The target is the C2 domain of human protein kinase C eta.

Target sequence: MSSGTMKFNGYLRVRIGEAVGLQPTRWSLRHSLFKKGHQLLDPYLTVSVDQVRVGQTSTKQKTNKPTYNEEFCANVTDGGHLELAVFHETPLGYDHFVANCTLQFQELLRTTGASDTF

The binder is a nanobody (VHH), starting from: QWQLVESGGGLVQAGGSLRLSCTASGFTLSFYSMGWYRQTAGNEREWVAFIKFSGRTGYADSVKGRFTISRDNAKNTVYLQMNSLKPEDTAVYYCATIGQGYPYEDSWGQGTPVTVSS

Predicted complex (target, then binder):
Amino acid sequence: MSSGTMKFNGYLRVRIGEAVGLQPTRWSLRHSLFKKGHQLLDPYLTVSVDQVRVGQTSTKQKTNKPTYNEEFCANVTDGGHLELAVFHETPLGYDHFVANCTLQFQELLRTTGASDTF
Amino acid sequence: QWQLVESGGGLVQAGGSLRLSCTASGFTLSFYSMGWYRQTAGNEREWVAFIKFSGRTGYADSVKGRFTISRDNAKNTVYLQMNSLKPEDTAVYYCATIGQGYPYEDSWGQGTPVTVSS
């Protein structure tokens, strides 16, 4: 079953509940420096496997603690990592990156039969 | 591996119409926000239109009411319908992902030239 670097093969189901306590990243720090007056976000989340998007939540308006309760499914072949990313939707064109969380499937698979909240 | 290919450009008289197409390969276009840009010699690219993953659209003031962006998810293609063309619309037209290209850079096509004669 397990050998060196594990790849995930199977059916992936990801449920996005809520996002809280968004942590500074290189991208979030830049966003913070641009956002005078600490304006609220219009956030949505994307779900990607190995840089291939498999899901995207609706956009919530004017909140830094969005609640979604949305679920995404994908069949995955040789999956290496799962990425969750938060963006701020703008009314005109370019959305802004807020934060991400990258999880390696090899680390997720070490937790036998487990579901994780991230 | 990601490719965007524009087509449909050409020579047209003022008052005429053209429909540009942008077909994606290597990724699923409907998971991304997409835009059309144009560039004349010696100038920076200017934004023309966008379509968000949600289907929401927006236009630059110079083309509003004359241009329509749309997409066909089954063909993995985004379109720009250009009506009532003016000589000022002469440019090379590019399609691109907006703010979420692989790996974090936007993906761009090679461009399709449009010439509007007076």
């Amino acid at each position: 079953m397990s050998s060196g670097t594990m790849k995930f093969n199977g059916y992936l189901r990801v449920r996005i509940g809520e996002a809280v306590g968004l942590q500074p990243t290189r991208w979030s720090l830049r966003h913070s420096l641009f956002k005078k007056g600490h304006q609220l976000l219009d956030p949505y989340l994307t779900v990607s496997v190995d840089q291939v998007r498999v899901g995207q939540t609706s956009t919530k308006q004017k909140t830094n603690k969005p609640t979604y309760n949305e679920e995404f499914c994908a069949n995955v072949t040789d999956g290496g990592h799962l990425e969750l990313a938060v963006f701020h939707e703008t009314p005109l064109g370019y959305d802004h990156f807020v934060a991400n969380c990258t999880l390696q499937f090899q680390e997720l698979l070490r937790t036998t039969g487990a579901s994780d909240t991230f | 591996q990601w490719q965007l290919v524009e087509s449909g450009g050409g020579l047209v008289q003022a008052g005429g119409s053209l429909r540009l197409s942008c077909t994606a390969s290597g990724f699923t276009l409907s998971f991304y926000s997409m835009g059309w840009y144009r560039q004349t010699a010696g100038n920076e690219r200017e934004w023309v239109a966008f379509i968000k993953f949600s289907g929401r659209t927006g236009y630059a003031d110079s083309v509003k009411g004359r241009f329509t962006i749309s997409r066909d998810n089954a063909k993995n293609t985004v379109y720009l319908q250009m009506n009532s063309l003016k000589p000022e619309d002469t440019a090379v037209y590019y399609c691109a992902t907006i703010g979420q290209g692989y790996p974090y850079e936007d993906s761009w096509g090679q461009g399709t030239p449009v010439t509007v004669s007076s």

The site spans target strands bearing Tyr44, Arg53, Glu83 and Phe87, and a loop from Glu89 to Asp95 that mixes acidic and hydrophobic side chains. All three of the nanobody's binding loops, CDR1 to CDR3, reach it. Numbering is sequential along each chain and follows no antibody scheme.

Each trial alters the parent, the best design so far. Every structure and effect here is a computational prediction judged at the interface, not a measurement.

## Trial 1: position 100

What happens when Q100N shortens a CDR3 side chain? Computed binding goes down. The parent's Gln100 hydrogen-bonds to target Arg53 and rests against target Phe87, whereas the variant cannot be placed reliably. Asparagine keeps the amide but may lack the reach.

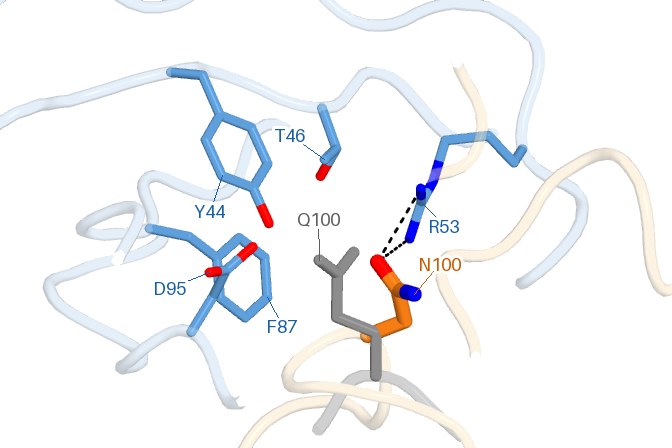
Q100N, with the old side chain gray, the new one orange, and target residues including Arg53 and Phe87 blue. Only one of the repeated predictions is pictured each time, with dashes for its possible hydrogen bonds; the description keeps to bonds found in a majority of the models.

## Trial 2: position 100

Does an aromatic ring, Q100F, suit the same spot? The predicted effect is negative, and the binding arrangement becomes uncertain. Phenylalanine cannot hydrogen-bond to target Arg53, though its rigid bulk could equally be the problem.

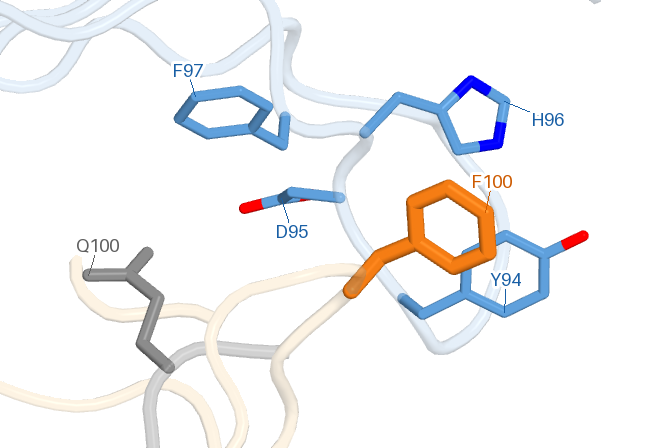
Q100F near target Tyr94, His96 and Phe97, with the old binder overlaid on the new pose.

## Trial 3: position 104

How does Y104N, further along CDR3, fare? It is predicted to be harmless, and the parent stays. Binder Tyr104 hydrogen-bonds to target Glu83 and Asn100, while its replacement finds no lasting partner. Binder Tyr102 now touches and hydrogen-bonds to Glu83, which may compensate.

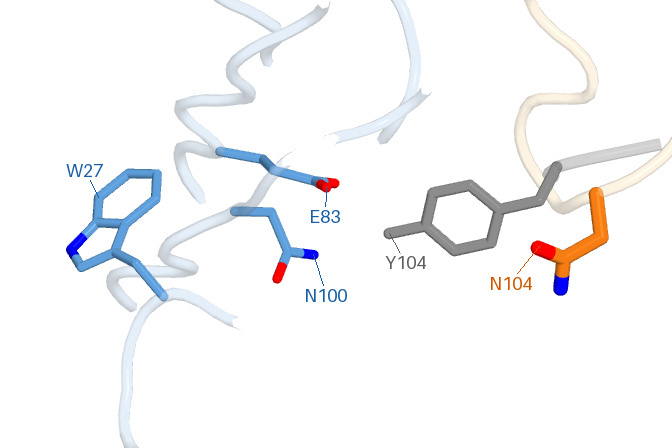
Y104N with target Trp27, Glu83 and Asn100.

## Trial 4: position 100

What does a positive charge, Q100R, do? Computed binding hardly moves, so the substitution is not kept. Arginine still lies against target Phe87 but drops the hydrogen bond to Arg53, suggesting that this bond is dispensable. Elsewhere, binder Lys52 gains a salt bridge to target Glu89, while hydrogen bonds to target Gly93 and Asn100 disappear.

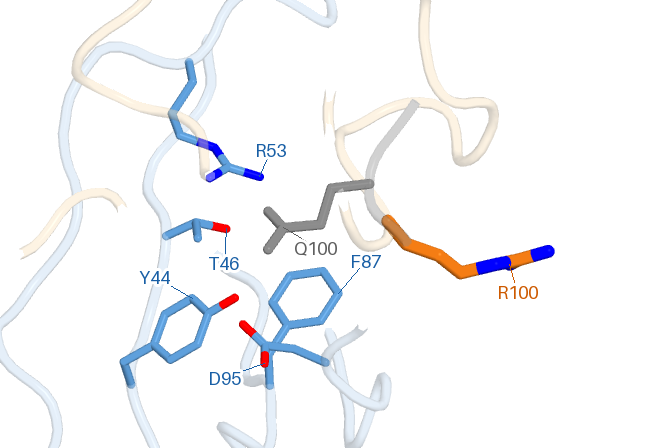
Q100R with target Arg53, Phe87 and Asp95.

## Trial 5: position 33

How does CDR1 respond to S33Y? The modelled interface deteriorates. Binder Ser33 only grazes target Asp95, and with tyrosine no dependable pose emerges. There may be too little room for a ring beside the target loop.

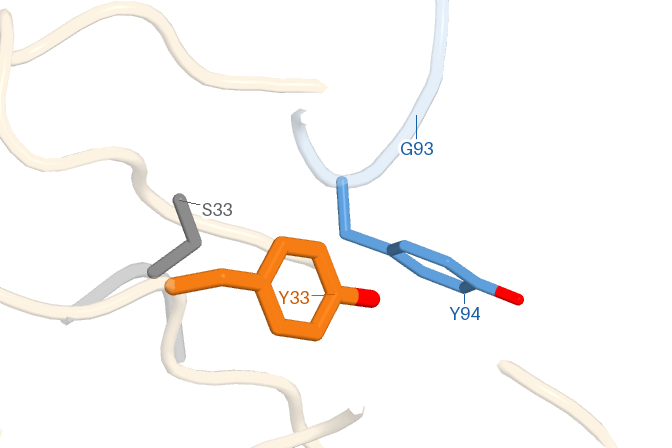
S33Y near target Gly93 and Tyr94, with the old binder overlaid on the new pose.

## Trial 6: positions 98 and 99

What follows from two methionines in CDR3, I98M+G99M? Computed binding goes up, and this design becomes the parent. Binder Ile98 touches only target Tyr94; Met98 also contacts Gly93 and makes a backbone-to-backbone hydrogen bond with Asp95. Where binder Gly99 merely brushes the target, Met99 settles against Phe87.

Binder Ser33 and the Gln100 backbone also gain hydrogen bonds to target Asp95, and Gln100 now meets Tyr94. Flexible hydrophobic side chains may help CDR3 lie along the target's backbone, but neither substitution can be credited alone.

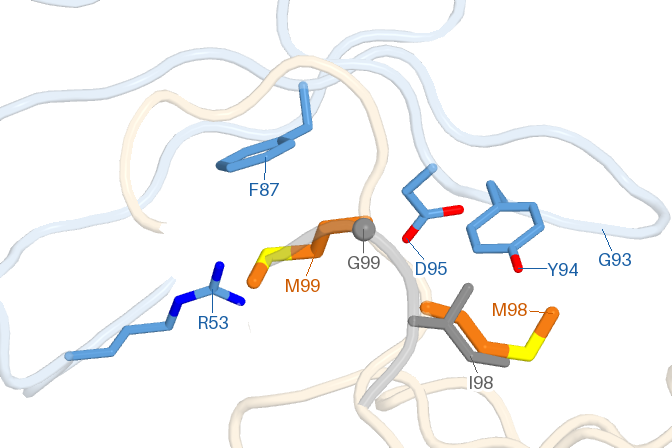
I98M+G99M with target Phe87, Gly93, Tyr94 and Asp95.

## Trial 7: position 100

In this new setting, what does Q100S do? The predicted effect is neutral, and the parent stands. Serine loses glutamine's contact with target His96 but keeps Tyr94 and the backbone hydrogen bonds to Asp95 and Phe97. The main chain seems to do much of the work here, although new contacts elsewhere with target Gln51 and Pro91 may offset a loss.

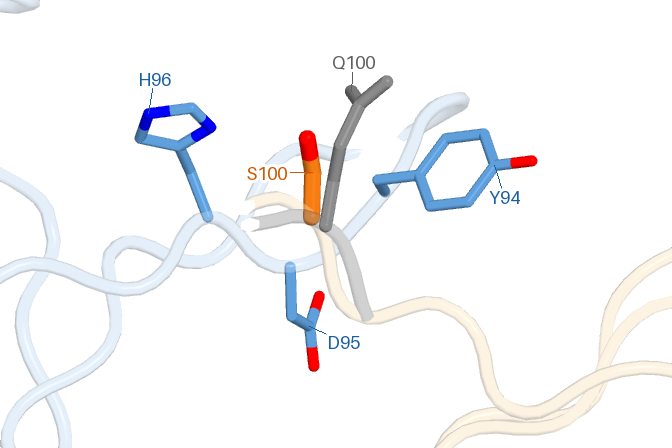
Q100S with target Tyr94, Asp95 and His96.

## Trial 8: position 33

How does a ring without a hydroxyl, S33F, fare in CDR1? It is predicted to be harmful. Phenylalanine cannot make serine's hydrogen bond to target Asp95, and the binder's placement is unclear. Both rings tried here do poorly, which points to crowding.

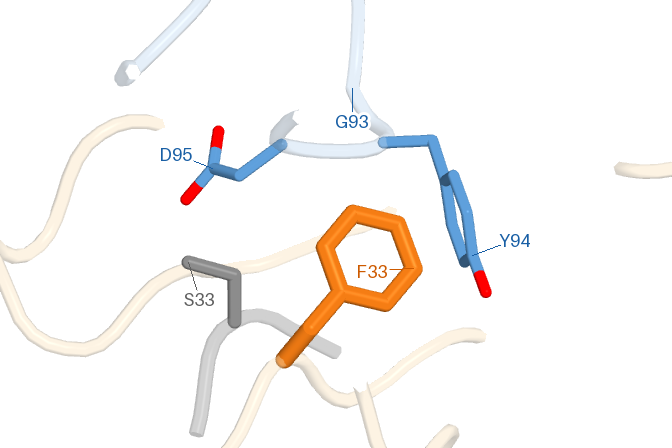
S33F with target Gly93, Tyr94 and Asp95.

## Trial 9: position 98

What if M98Q puts a similarly sized polar side chain in CDR3? Computed binding goes down sharply. Binder Met98 lies against target Gly93 and Tyr94, while the variant has no trustworthy pose. Glutamine could offer the same backbone bond to Asp95, so hydrophobic character is probably what is missing.

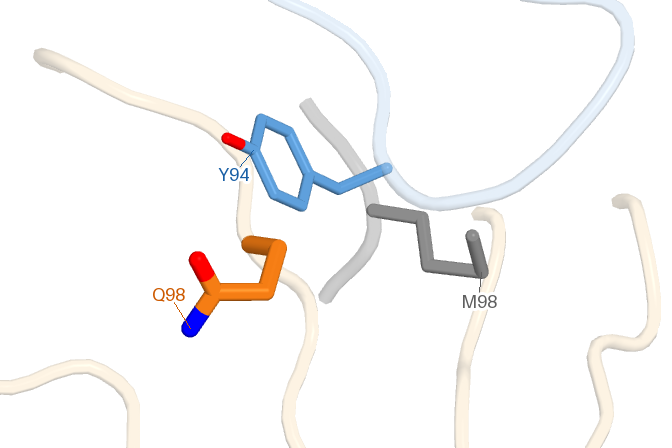
M98Q near target Tyr94, with the old binder overlaid on the new pose.

## Trial 10: position 32

What comes of trading a CDR1 ring for a charge with Y32R? The modelled interface deteriorates severely, leaving no reliable arrangement. Binder Tyr32 rests against target Arg53. Arginine removes that aromatic surface and plausibly sets two positive charges side by side.

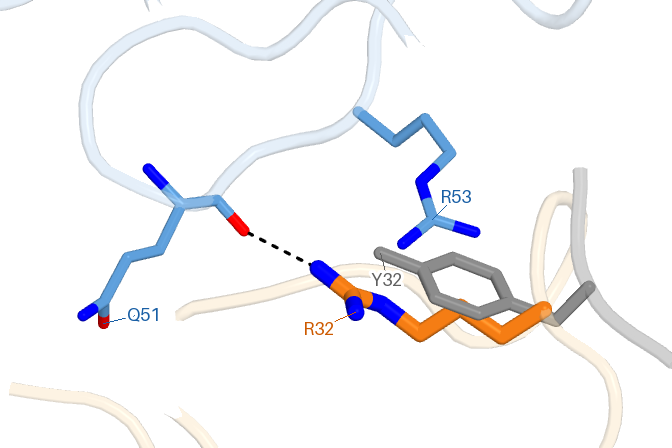
Y32R with target Gln51 and Arg53.

## Trial 11: position 54

Does a larger side chain, S54Y, suit CDR2? The predicted effect is negative. Binder Ser54 has no consistent target partner, and the variant cannot be positioned with confidence, so contacts do not explain the result.

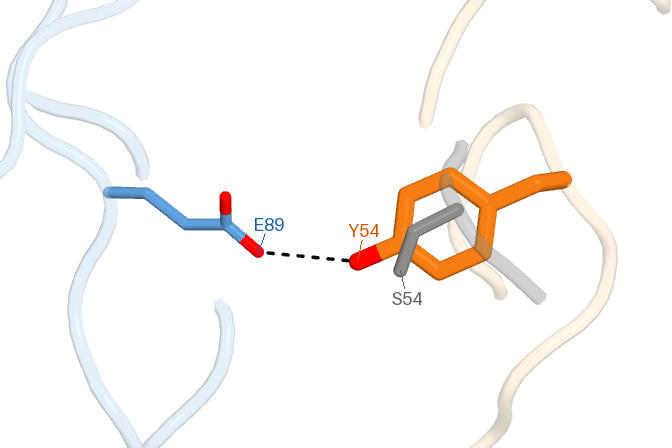
S54Y beside target Glu89.

## Trial 12: position 53

What about F53L, next door? Computed binding is essentially unchanged, and phenylalanine stays. Binder Phe53 touches target Tyr44, Gln56 and Glu89, while leucine keeps only Tyr44. Binder Arg56 loses its salt bridge to Glu89, and Lys52 adds a hydrogen bond to target Thr90. A smaller hydrophobic group appears sufficient.

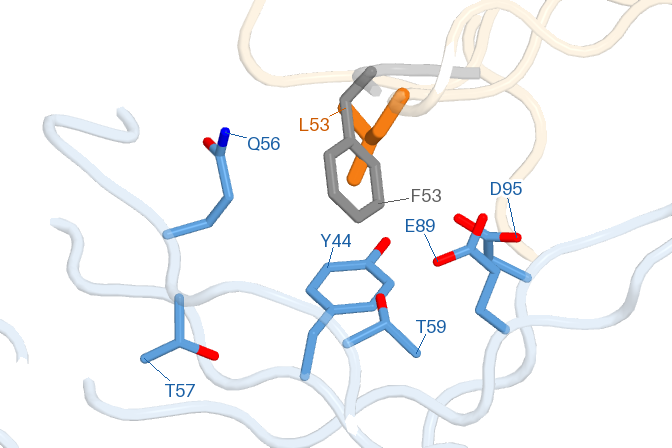
F53L with target Tyr44, Gln56 and Glu89.

## Trial 13: position 54

How does CDR2 take a positive charge, S54K? The modelled interface improves, giving a new parent. Unlike serine, lysine reaches target Glu89, lying against it and forming a salt bridge. Binder Arg56 gives up its own bridge to Glu89, and Phe53 leaves target Gln56. Lysine may simply be the better-placed partner for this acid.

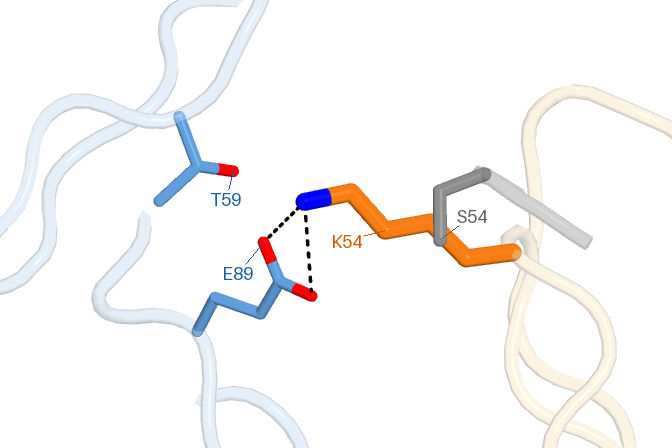
S54K with target Thr59 and Glu89.

## Trial 14: position 31

What does an added hydroxyl, F31Y, do in CDR1? Computed binding goes down. Tyrosine preserves phenylalanine's contacts along target Arg53 to Gln56 and adds a hydrogen bond to the Val54 backbone. However, binder Lys54 loses its salt bridge to target Glu89, and binder Phe50 leaves Gly93. These losses may outweigh the gains here and elsewhere.

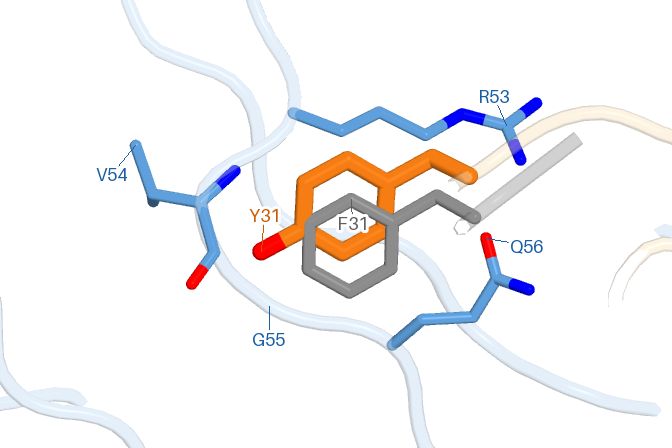
F31Y with target Arg53, Val54, Gly55 and Gln56.

## Trial 15: position 100

How does a branched side chain, Q100V, fare in CDR3? It is predicted to be slightly helpful and is kept. Like the parent's glutamine, valine touches target Trp27, Tyr94 and His96 and pairs its backbone with Asp95 and Phe97. The contacts do not explain the gain, though valine's preference for an extended backbone might contribute.

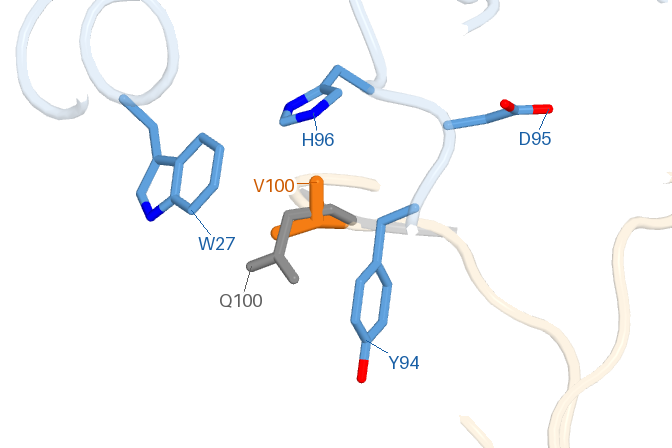
Q100V with target Trp27, Tyr94, Asp95 and His96.

## What the target wants

The best design carries I98M+G99M+S54K+Q100V. Its computed binding is far better than the starting design's, and its interface is predicted with moderate confidence.

Final sequence: QWQLVESGGGLVQAGGSLRLSCTASGFTLSFYSMGWYRQTAGNEREWVAFIKFKGRTGYADSVKGRFTISRDNAKNTVYLQMNSLKPEDTAVYYCATMMVGYPYEDSWGQGTPVTVSS

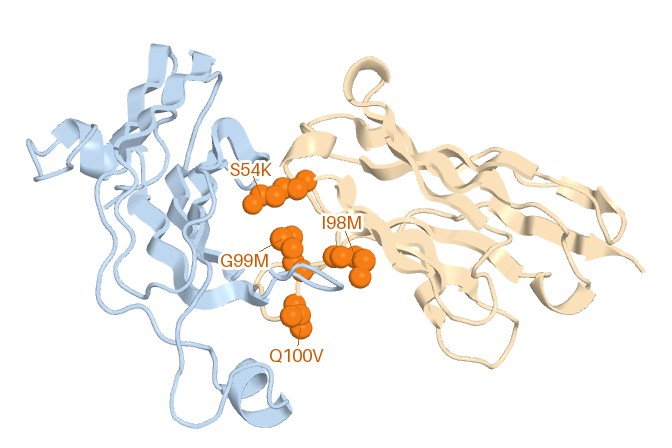
The final complex, with the target pale blue, the binder pale orange, and side chains that differ from the start as orange spheres.

The predictions favor a CDR3 that pairs its backbone with target Asp95 and Phe97, with hydrophobic side chains at binder positions 98 and 99 covering target Tyr94 and Phe87. In that setting, position 100 accepts glutamine or serine and slightly prefers valine. Binder Tyr104 looks replaceable, at least in the starting design.

In CDR1, they favor Phe31 and Tyr32 against target Arg53, and the small, polar Ser33 by the target loop. In CDR2, they favor a hydrophobic residue at 53 against target Tyr44, flanked by Lys52 and Lys54 facing target Asp95 and Glu89, respectively.

The models argue most strongly against glutamine at binder position 98 and arginine at 32. They also discourage rings at 33, tyrosine at 31 or 54, and, in the starting CDR3, asparagine or phenylalanine at 100.